# Reshaping an antibody against a divalent cation tolerance protein

The target is the periplasmic divalent cation tolerance protein of Methylacidiphilum, or possibly one domain of it. Its site spans helices, strands and loops, and mixes many acidic side chains with aromatic rings and a few basic groups.

Target sequence: MKPRVVLMSCSDKEEGERLAKLIVKKRLASCVNIIPLVYSFYWWENKQEETQEAMLIAKSSEEKWEELMQFIKENHSYECPEIISFEPSQVFPPYLRWWKKELT

Starting antibody Fv: VH: EVQLVQSGAEVKKPGESLKISCKGSGYDFSSYSIGWVRQMPGKGLEWMGIIYLMESDIRYSPSFQGQVTISADKSISTAYLQWSSLKASDTAMYYCARMTGRVHTPRAYGYWGQGTLVTVSS VL: QSVLTQPPSVSGAPGQRVTISCTGSSSKIGASNHFHWYQQLPGTAPKLLIYGNKKRPSGVPDRFSGSKSGTSASLAITGLQSEDEADYYCQSWIGGSGIIVFGGGTKLTVL

Structure prediction before any mutation:
Amino acid sequence: MKPRVVLMSCSDKEEGERLAKLIVKKRLASCVNIIPLVYSFYWWENKQEETQEAMLIAKSSEEKWEELMQFIKENHSYECPEIISFEPSQVFPPYLRWWKKELT
Amino acid sequence: EVQLVQSGAEVKKPGESLKISCKGSGYDFSSYSIGWVRQMPGKGLEWMGIIYLMESDIRYSPSFQGQVTISADKSISTAYLQWSSLKASDTAMYYCARMTGRVHTPRAYGYWGQGTLVTVSS
Amino acid sequence: QSVLTQPPSVSGAPGQRVTISCTGSSSKIGASNHFHWYQQLPGTAPKLLIYGNKKRPSGVPDRFSGSKSGTSASLAITGLQSEDEADYYCQSWIGGSGIIVFGGGTKLTVL
Repeated sequence: MKPRVVLMSCSDKEEGERLAKLIVKKRLASCVNIIPLVYSFYWWENKQEETQEAMLIAKSSEEKWEELMQFIKENHSYECPEIISFEPSQVFPPYLRWWKKELT
Repeated sequence: EVQLVQSGAEVKKPGESLKISCKGSGYDFSSYSIGWVRQMPGKGLEWMGIIYLMESDIRYSPSFQGQVTISADKSISTAYLQWSSLKASDTAMYYCARMTGRVHTPRAYGYWGQGTLVTVSS
Repeated sequence: QSVLTQPPSVSGAPGQRVTISCTGSSSKIGASNHFHWYQQLPGTAPKLLIYGNKKRPSGVPDRFSGSKSGTSASLAITGLQSEDEADYYCQSWIGGSGIIVFGGGTKLTVL
């Protein structure tokens, strides 16, 4: 199992909670944290836009990436969701053992 | 500035083929999806399906799977809805629509074509 | 079978408040699904009125508001005006499939 931290945004805390519960239930991540409010600034149709969203932080794996991405695509309120995977350089060993166990 | 311009009204007989068009302008056509919506005379809106132009992927409502073909020609910024054999029950107004945005916003149809009236009668 | 159920019609006098309900099938509509609302004036294409349950696109007056409770949504119109006479549609999606669904529509009559 190769650990991956996956950042995902969504429209609000309520959507974030629904997605997080299903992701953990399906063993697509061992844990999902929710940051209930983030402010997003971005370009859209040549205008700078500003909106409020929620952010999810999933403790997942390379092996679960495709299934997680497909689940989010099918269940997300956005047409093109923000889904970004990172490889952690180091993880506290007892936490990593638990992380790997819950994705099995 | 964003515009969806549909082909003109059609009068057809049962069994004939038809292809209607939706031309997008004022935006990067290939970056957005195009959905198709039917409205039968005096009735409500029915989602028929969607083409995801960037992914080259097509999804149909179960009610319309196998009944119509959705396609696009990116080189001329045009999406299509096509029947191989029209039925009288295909008489309706047909709208194309584009999502308000793809990122950082919930999917909703923010831009609509003017509609194409299709009349199928013997 | 209707996944989203709206009353066929509602009416109100100028200046009044009206609400239009949209009841989602609990087996098909998730409790956290978003609802969108469209206005269709006679002889015209639909127009996005409310998205993400309660957000208004630019140019939509604040007398239009949306809310959600579980698998159901409501559109409220205050300060009713004669130009509000139209058909109103809610829209959501079926979870797990991404299939988009519209409600049957509600005709608003301004008396």

Every structure and outcome here is computed, and none comes from a binding experiment. Numbering runs sequentially along each chain. Antibody residues are labelled heavy or light, and unlabelled residues belong to the target.

Initially, CDR-H3 lies against Y42, W44 and the loop from H76 to C80, while CDR-L1 meets the region from S11 to R18. Each mutant is built from and compared with the incumbent, the best design so far.

## 1. Light S32E

Light S32, in CDR-L1, rests against E14 and R18 and hydrogen-bonds to the latter. With glutamate there, predicted affinity is about level, and the incumbent stays. The longer side chain touches only R18 and forms no salt bridge, which may explain why its charge adds little.

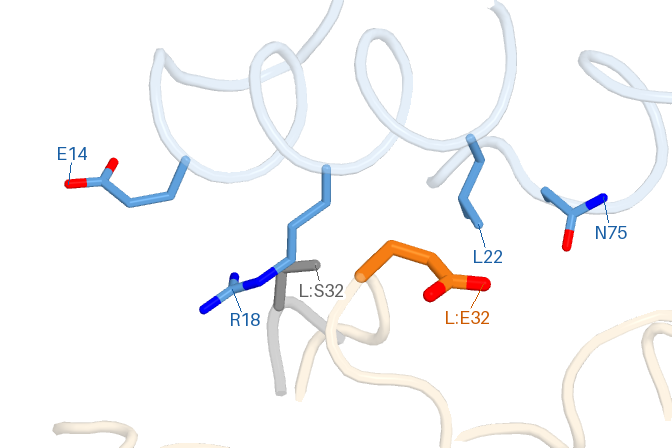
Light S32E near E14 and R18, with the old side chain gray, the new one orange and target residues blue. In every panel, a dashed line is a polar contact in that particular model; the text goes by what most predictions agree on, which may be fewer bonds.

## 2. Heavy T100S/G101P/R102S and light S32G

In CDR-H3, heavy T100 makes a backbone hydrogen bond to W44, heavy G101 grazes W44 and E79, and heavy R102 contacts W44 and C80 and salt-bridges E79. Light S32 touches E14 and R18.

The mutant underperforms in silico. Its pose is too uncertain to interpret, although removing the well-connected arginine is a plausible cost.

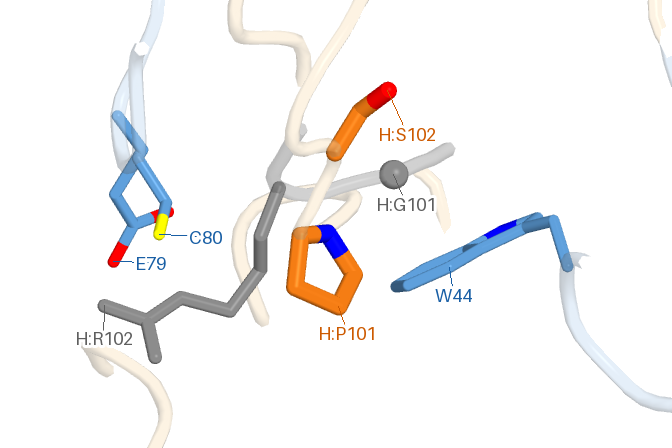
Heavy G101P/R102S beside W44, E79 and C80.

## 3. Heavy Y52F/Y111F

Both swaps remove a hydroxyl. Heavy Y52, in CDR-H2, leans on E79, while heavy Y111, in CDR-H3, only brushes E45.

Predicted affinity falls. Heavy F52 scarcely reaches E79, heavy F111 has no stable contact, and heavy R59 sits near the like-charged K73. Either hydroxyl might help position its ring.

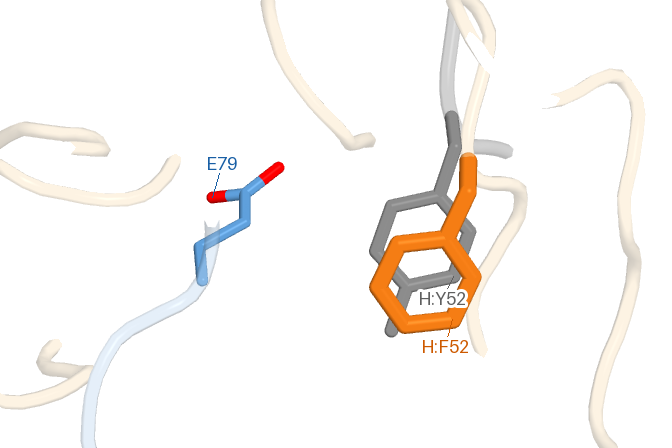
Heavy Y52F beside E79.

## 4. Heavy Y52W/T105I

This pair enlarges the ring resting on E79 and makes heavy T105, which skims S77 and Y78, hydrophobic. The modelled interaction gets much weaker. No reliable pose emerges, so crowding is only a guess.

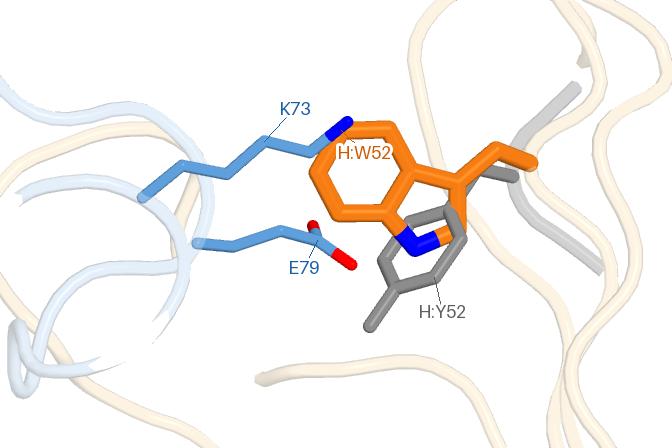
Heavy Y52W laid onto the earlier design's pose, near K73 and E79.

## 5. Heavy Y111W

Heavy Y111 makes only glancing contact with E45. On its replacement by tryptophan, predicted affinity falls sharply. The complex cannot be placed with confidence; perhaps the tyrosine supports CDR-H3 in a way other rings do not.

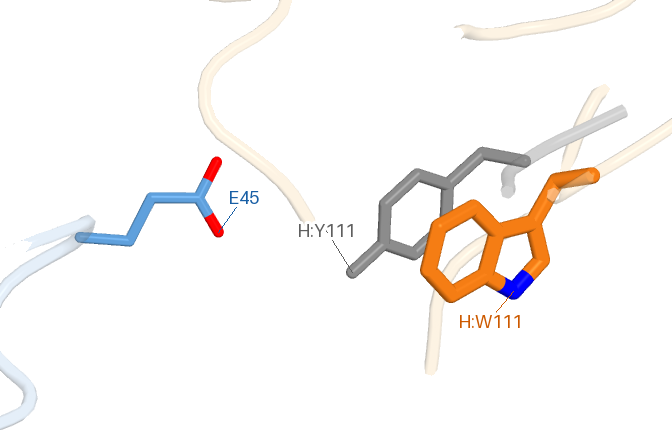
Heavy Y111W near E45.

## 6. Heavy P106F and light W93F

Heavy P106, in CDR-H3, sits against Y78, and light W93, in CDR-L3, against S77. The mutant outperforms the incumbent in silico, and both swaps carry forward.

Heavy F106 spans S11, S77 and Y78, while light F93 meets E74, N75 and H76. In CDR-H2, heavy Y52 now touches K73, and heavy E55 and D57 form salt bridges to it. Heavy Y32 and S33 lose contacts. A shift toward broader packing and better charge pairing may explain the gain, which cannot be assigned to either swap alone.

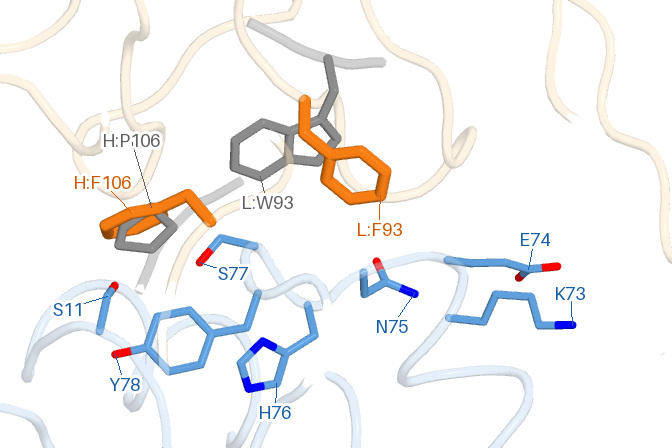
Heavy P106F and light W93F with S11 and the stretch from K73 to Y78.

## 7. Heavy T100S/R102E and light I94W/G98E

Heavy R102 now rests on W44 and pairs with E49. Heavy T100 grazes W44 and E79, and light I94 and G98, in CDR-L3, graze E74.

The modelled interaction gets weaker. Heavy E102 contacts Y42 and W44 but puts negative charge near E49, a likely penalty. Heavy S100 remains marginal, light W94 finds no steady partner, and light E98 touches K73.

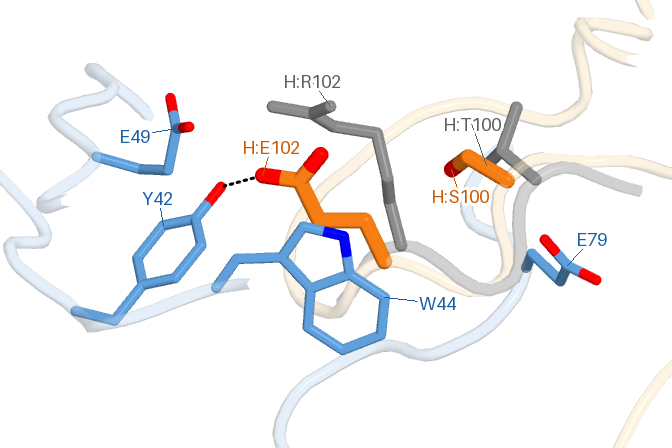
Heavy T100S/R102E among Y42, W44, E49 and E79.

## 8. Heavy V103P

Heavy V103, in CDR-H3, nestles against Y42 and C80. Predicted affinity rises with proline, which joins the incumbent.

The ring keeps both contacts and adds W44. Elsewhere, heavy R59 hydrogen-bonds to Q70, though it also nears K73. Proline restricts backbone rotation, so it may hold the loop in a shape that suits this aromatic patch.

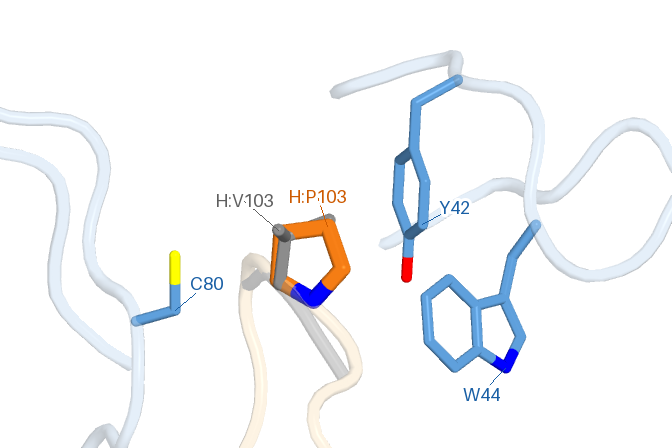
Heavy V103P with Y42, W44 and C80.

## 9. Light K54N

Light K54, in CDR-L2, has no lasting contact with the target. The swap leaves predicted affinity essentially unchanged and is not kept. Asparagine finds no partner either, suggesting that this charge matters little.

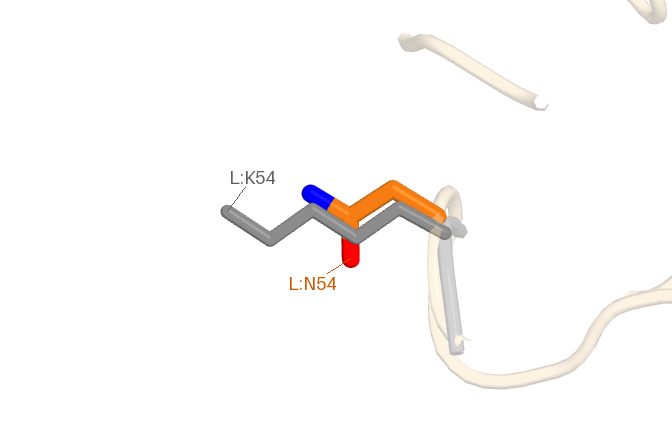
Light K54N, with no target residue close enough to draw.

## 10. Heavy A108Y/G110A and light S32D/G95P

Heavy A108 and G110, in CDR-H3, lack steady target contacts. Light S32 touches E14 and E15 and hydrogen-bonds to R18, while light G95, in CDR-L3, skims R18, E74 and N75.

The modelled interaction gets stronger, and all four swaps are kept. Light D32 salt-bridges R18, and light P95 settles against R18 and N75. Heavy P103 gains a backbone hydrogen bond to Y42, while light H34 loses its bond to S11. The light swaps offer the visible explanation, but the heavy pair, still without target partners, could help shape the loop.

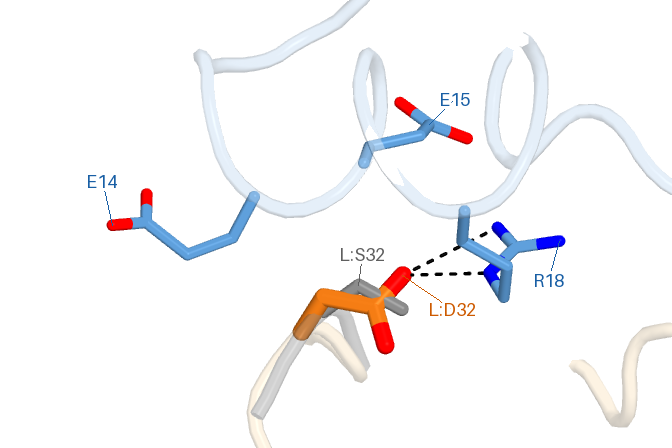
Light S32D beside E14, E15 and R18.

## 11. Heavy F106Q and light G96H

Heavy F106 covers S11, S77 and Y78, and light G96, in CDR-L3, bonds through its backbone to E74 and N75. This mutant underperforms in silico.

Heavy Q106 still touches S77 and Y78 and hydrogen-bonds to S11. Light H96 keeps the backbone bonds and reaches L22. However, heavy H104 loses its backbone bond to C80, and light P95 leaves N75. The new contacts may come at the expense of neighbouring ones.

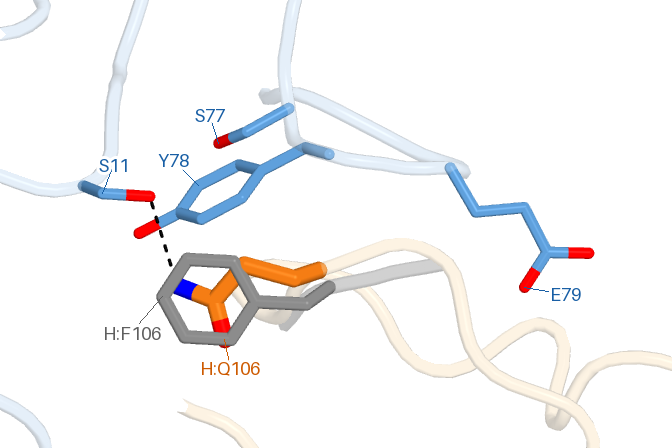
Heavy F106Q near S11, S77 and Y78.

## 12. Heavy G101P/F106P/R107K and light D32G

The backbone of heavy G101 bonds to E79, and heavy F106 spans S11, S77 and Y78. Heavy R107 hydrogen-bonds to the target backbone at K73, H76, S77 and Y78, while light D32 pairs with R18.

Predicted affinity falls steeply. Heavy P101 trades its bond for contact with W44, heavy P106 reaches only Y78, and light G32 has no salt bridge. Heavy K107 keeps just the H76 and S77 bonds, probably because lysine lacks arginine's spread of donors. Any of these losses could contribute.

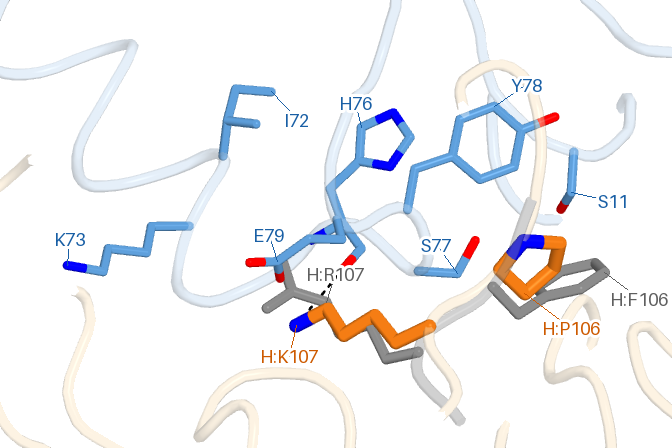
Heavy F106P/R107K with S11, K73 and the stretch from H76 to E79.

## 13. Heavy F106P and light P95G

These swaps restore two starting residues, removing the phenyl ring on S11, S77 and Y78 and the proline on R18 and N75. The modelled interaction becomes far weaker.

Heavy P106 contacts Y78 alone, light G95 hardly meets the target, and heavy E55 loses its bridge to K73. Reduced packing is the likely cause, though each swap's share is unknown.

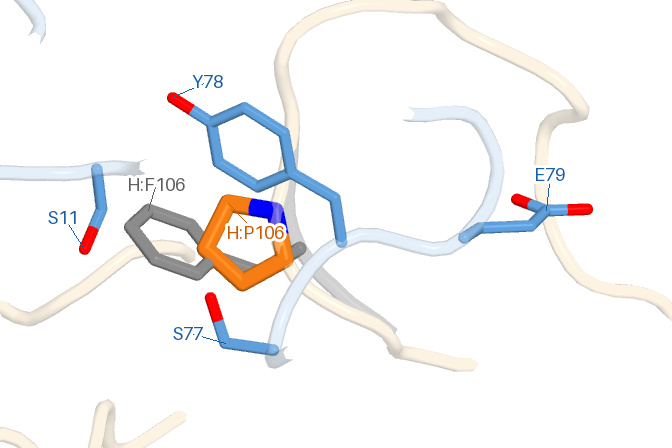
Heavy F106P beside S11, S77 and Y78.

## 14. Heavy R102F and light G96R

Heavy R102 lies on Y42 and W44, hydrogen-bonds to Y42 and salt-bridges E49. Light G96 holds E74 and N75 through its backbone. In silico, the mutant underperforms by a wide margin.

Light R96 preserves those backbone bonds. Heavy F102 keeps the aromatic contacts but neither polar one, and heavy P103 and H104 lose their backbone bonds to Y42 and C80. Packing alone seems insufficient at heavy 102, although the light swap may also cost something.

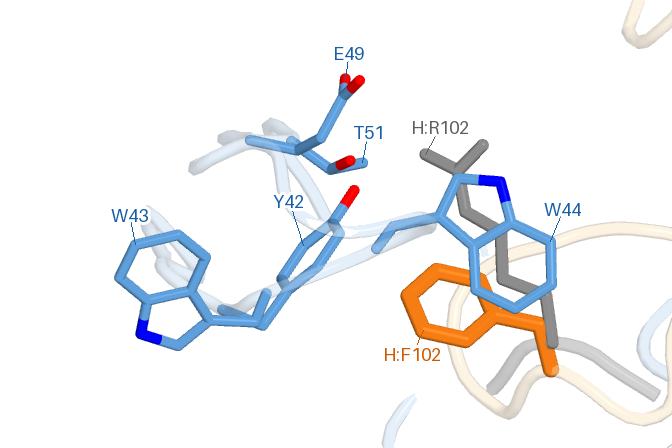
Heavy R102F among Y42, W44 and E49.

## 15. Heavy M99Y/H104Y/R107S and light P95M

In CDR-H3, heavy M99 touches E79, heavy H104 hydrogen-bonds to E53, and heavy R107 grips the target backbone between K73 and Y78. Light P95 rests on R18 and N75.

Predicted affinity falls a long way. Heavy Y99 still meets E79, but heavy Y104 bonds to E82 instead of E53. Heavy S107 bonds from S77 to E79 and no longer reaches K73 or H76, while light M95 makes only faint contacts. Several anchors appear to loosen together.

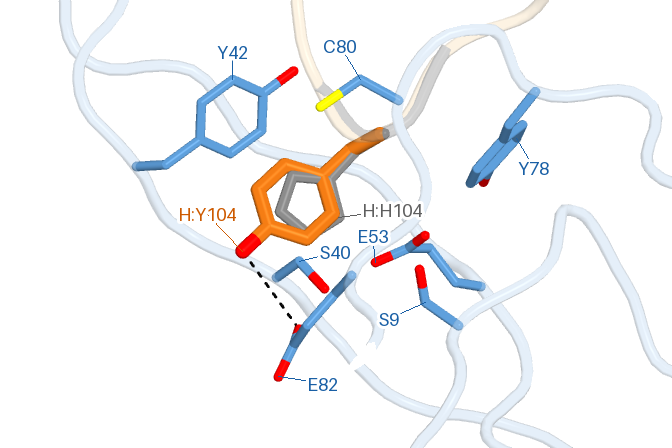
Heavy H104Y with Y42, E53, C80 and E82.

## What this target wants from a binder

The best design is mutant 10, whose predicted affinity is far above the starting antibody's and whose interface is modelled confidently. It carries heavy V103P/P106F/A108Y/G110A and light S32D/W93F/G95P.

Final sequence: VH: EVQLVQSGAEVKKPGESLKISCKGSGYDFSSYSIGWVRQMPGKGLEWMGIIYLMESDIRYSPSFQGQVTISADKSISTAYLQWSSLKASDTAMYYCARMTGRPHTFRYYAYWGQGTLVTVSS VL: QSVLTQPPSVSGAPGQRVTISCTGSSSKIGADNHFHWYQQLPGTAPKLLIYGNKKRPSGVPDRFSGSKSGTSASLAITGLQSEDEADYYCQSFIPGSGIIVFGGGTKLTVL

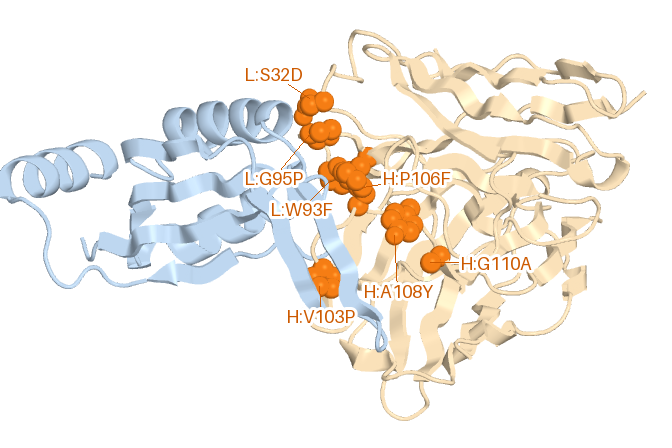
The final complex, with the target pale blue, the binder pale orange and side chains that differ from the start as orange spheres.

The predictions favor an interface centred on CDR-H3. Heavy 102 suits arginine, which both lies against Y42 and W44 and pairs with E49. Heavy 103 suits proline, the only gain isolated by a single swap. The favored loop also has histidine at heavy 104 for E53, phenylalanine at heavy 106 across S11, S77 and Y78, and arginine at heavy 107 for the target backbone.

Around this core, the models favor acidic side chains at heavy 55 and 57 facing K73, and aspartate at light 32 facing R18. Light F93, P95 and G96 cover the area around N75 through packing and backbone bonds.

The predictions argue against tryptophan at heavy 111, despite that position's minimal target contact. They also disfavor replacing heavy R102, R107 or Y52, or giving up the rings of heavy F106 and light P95, though these warnings rest on combined swaps.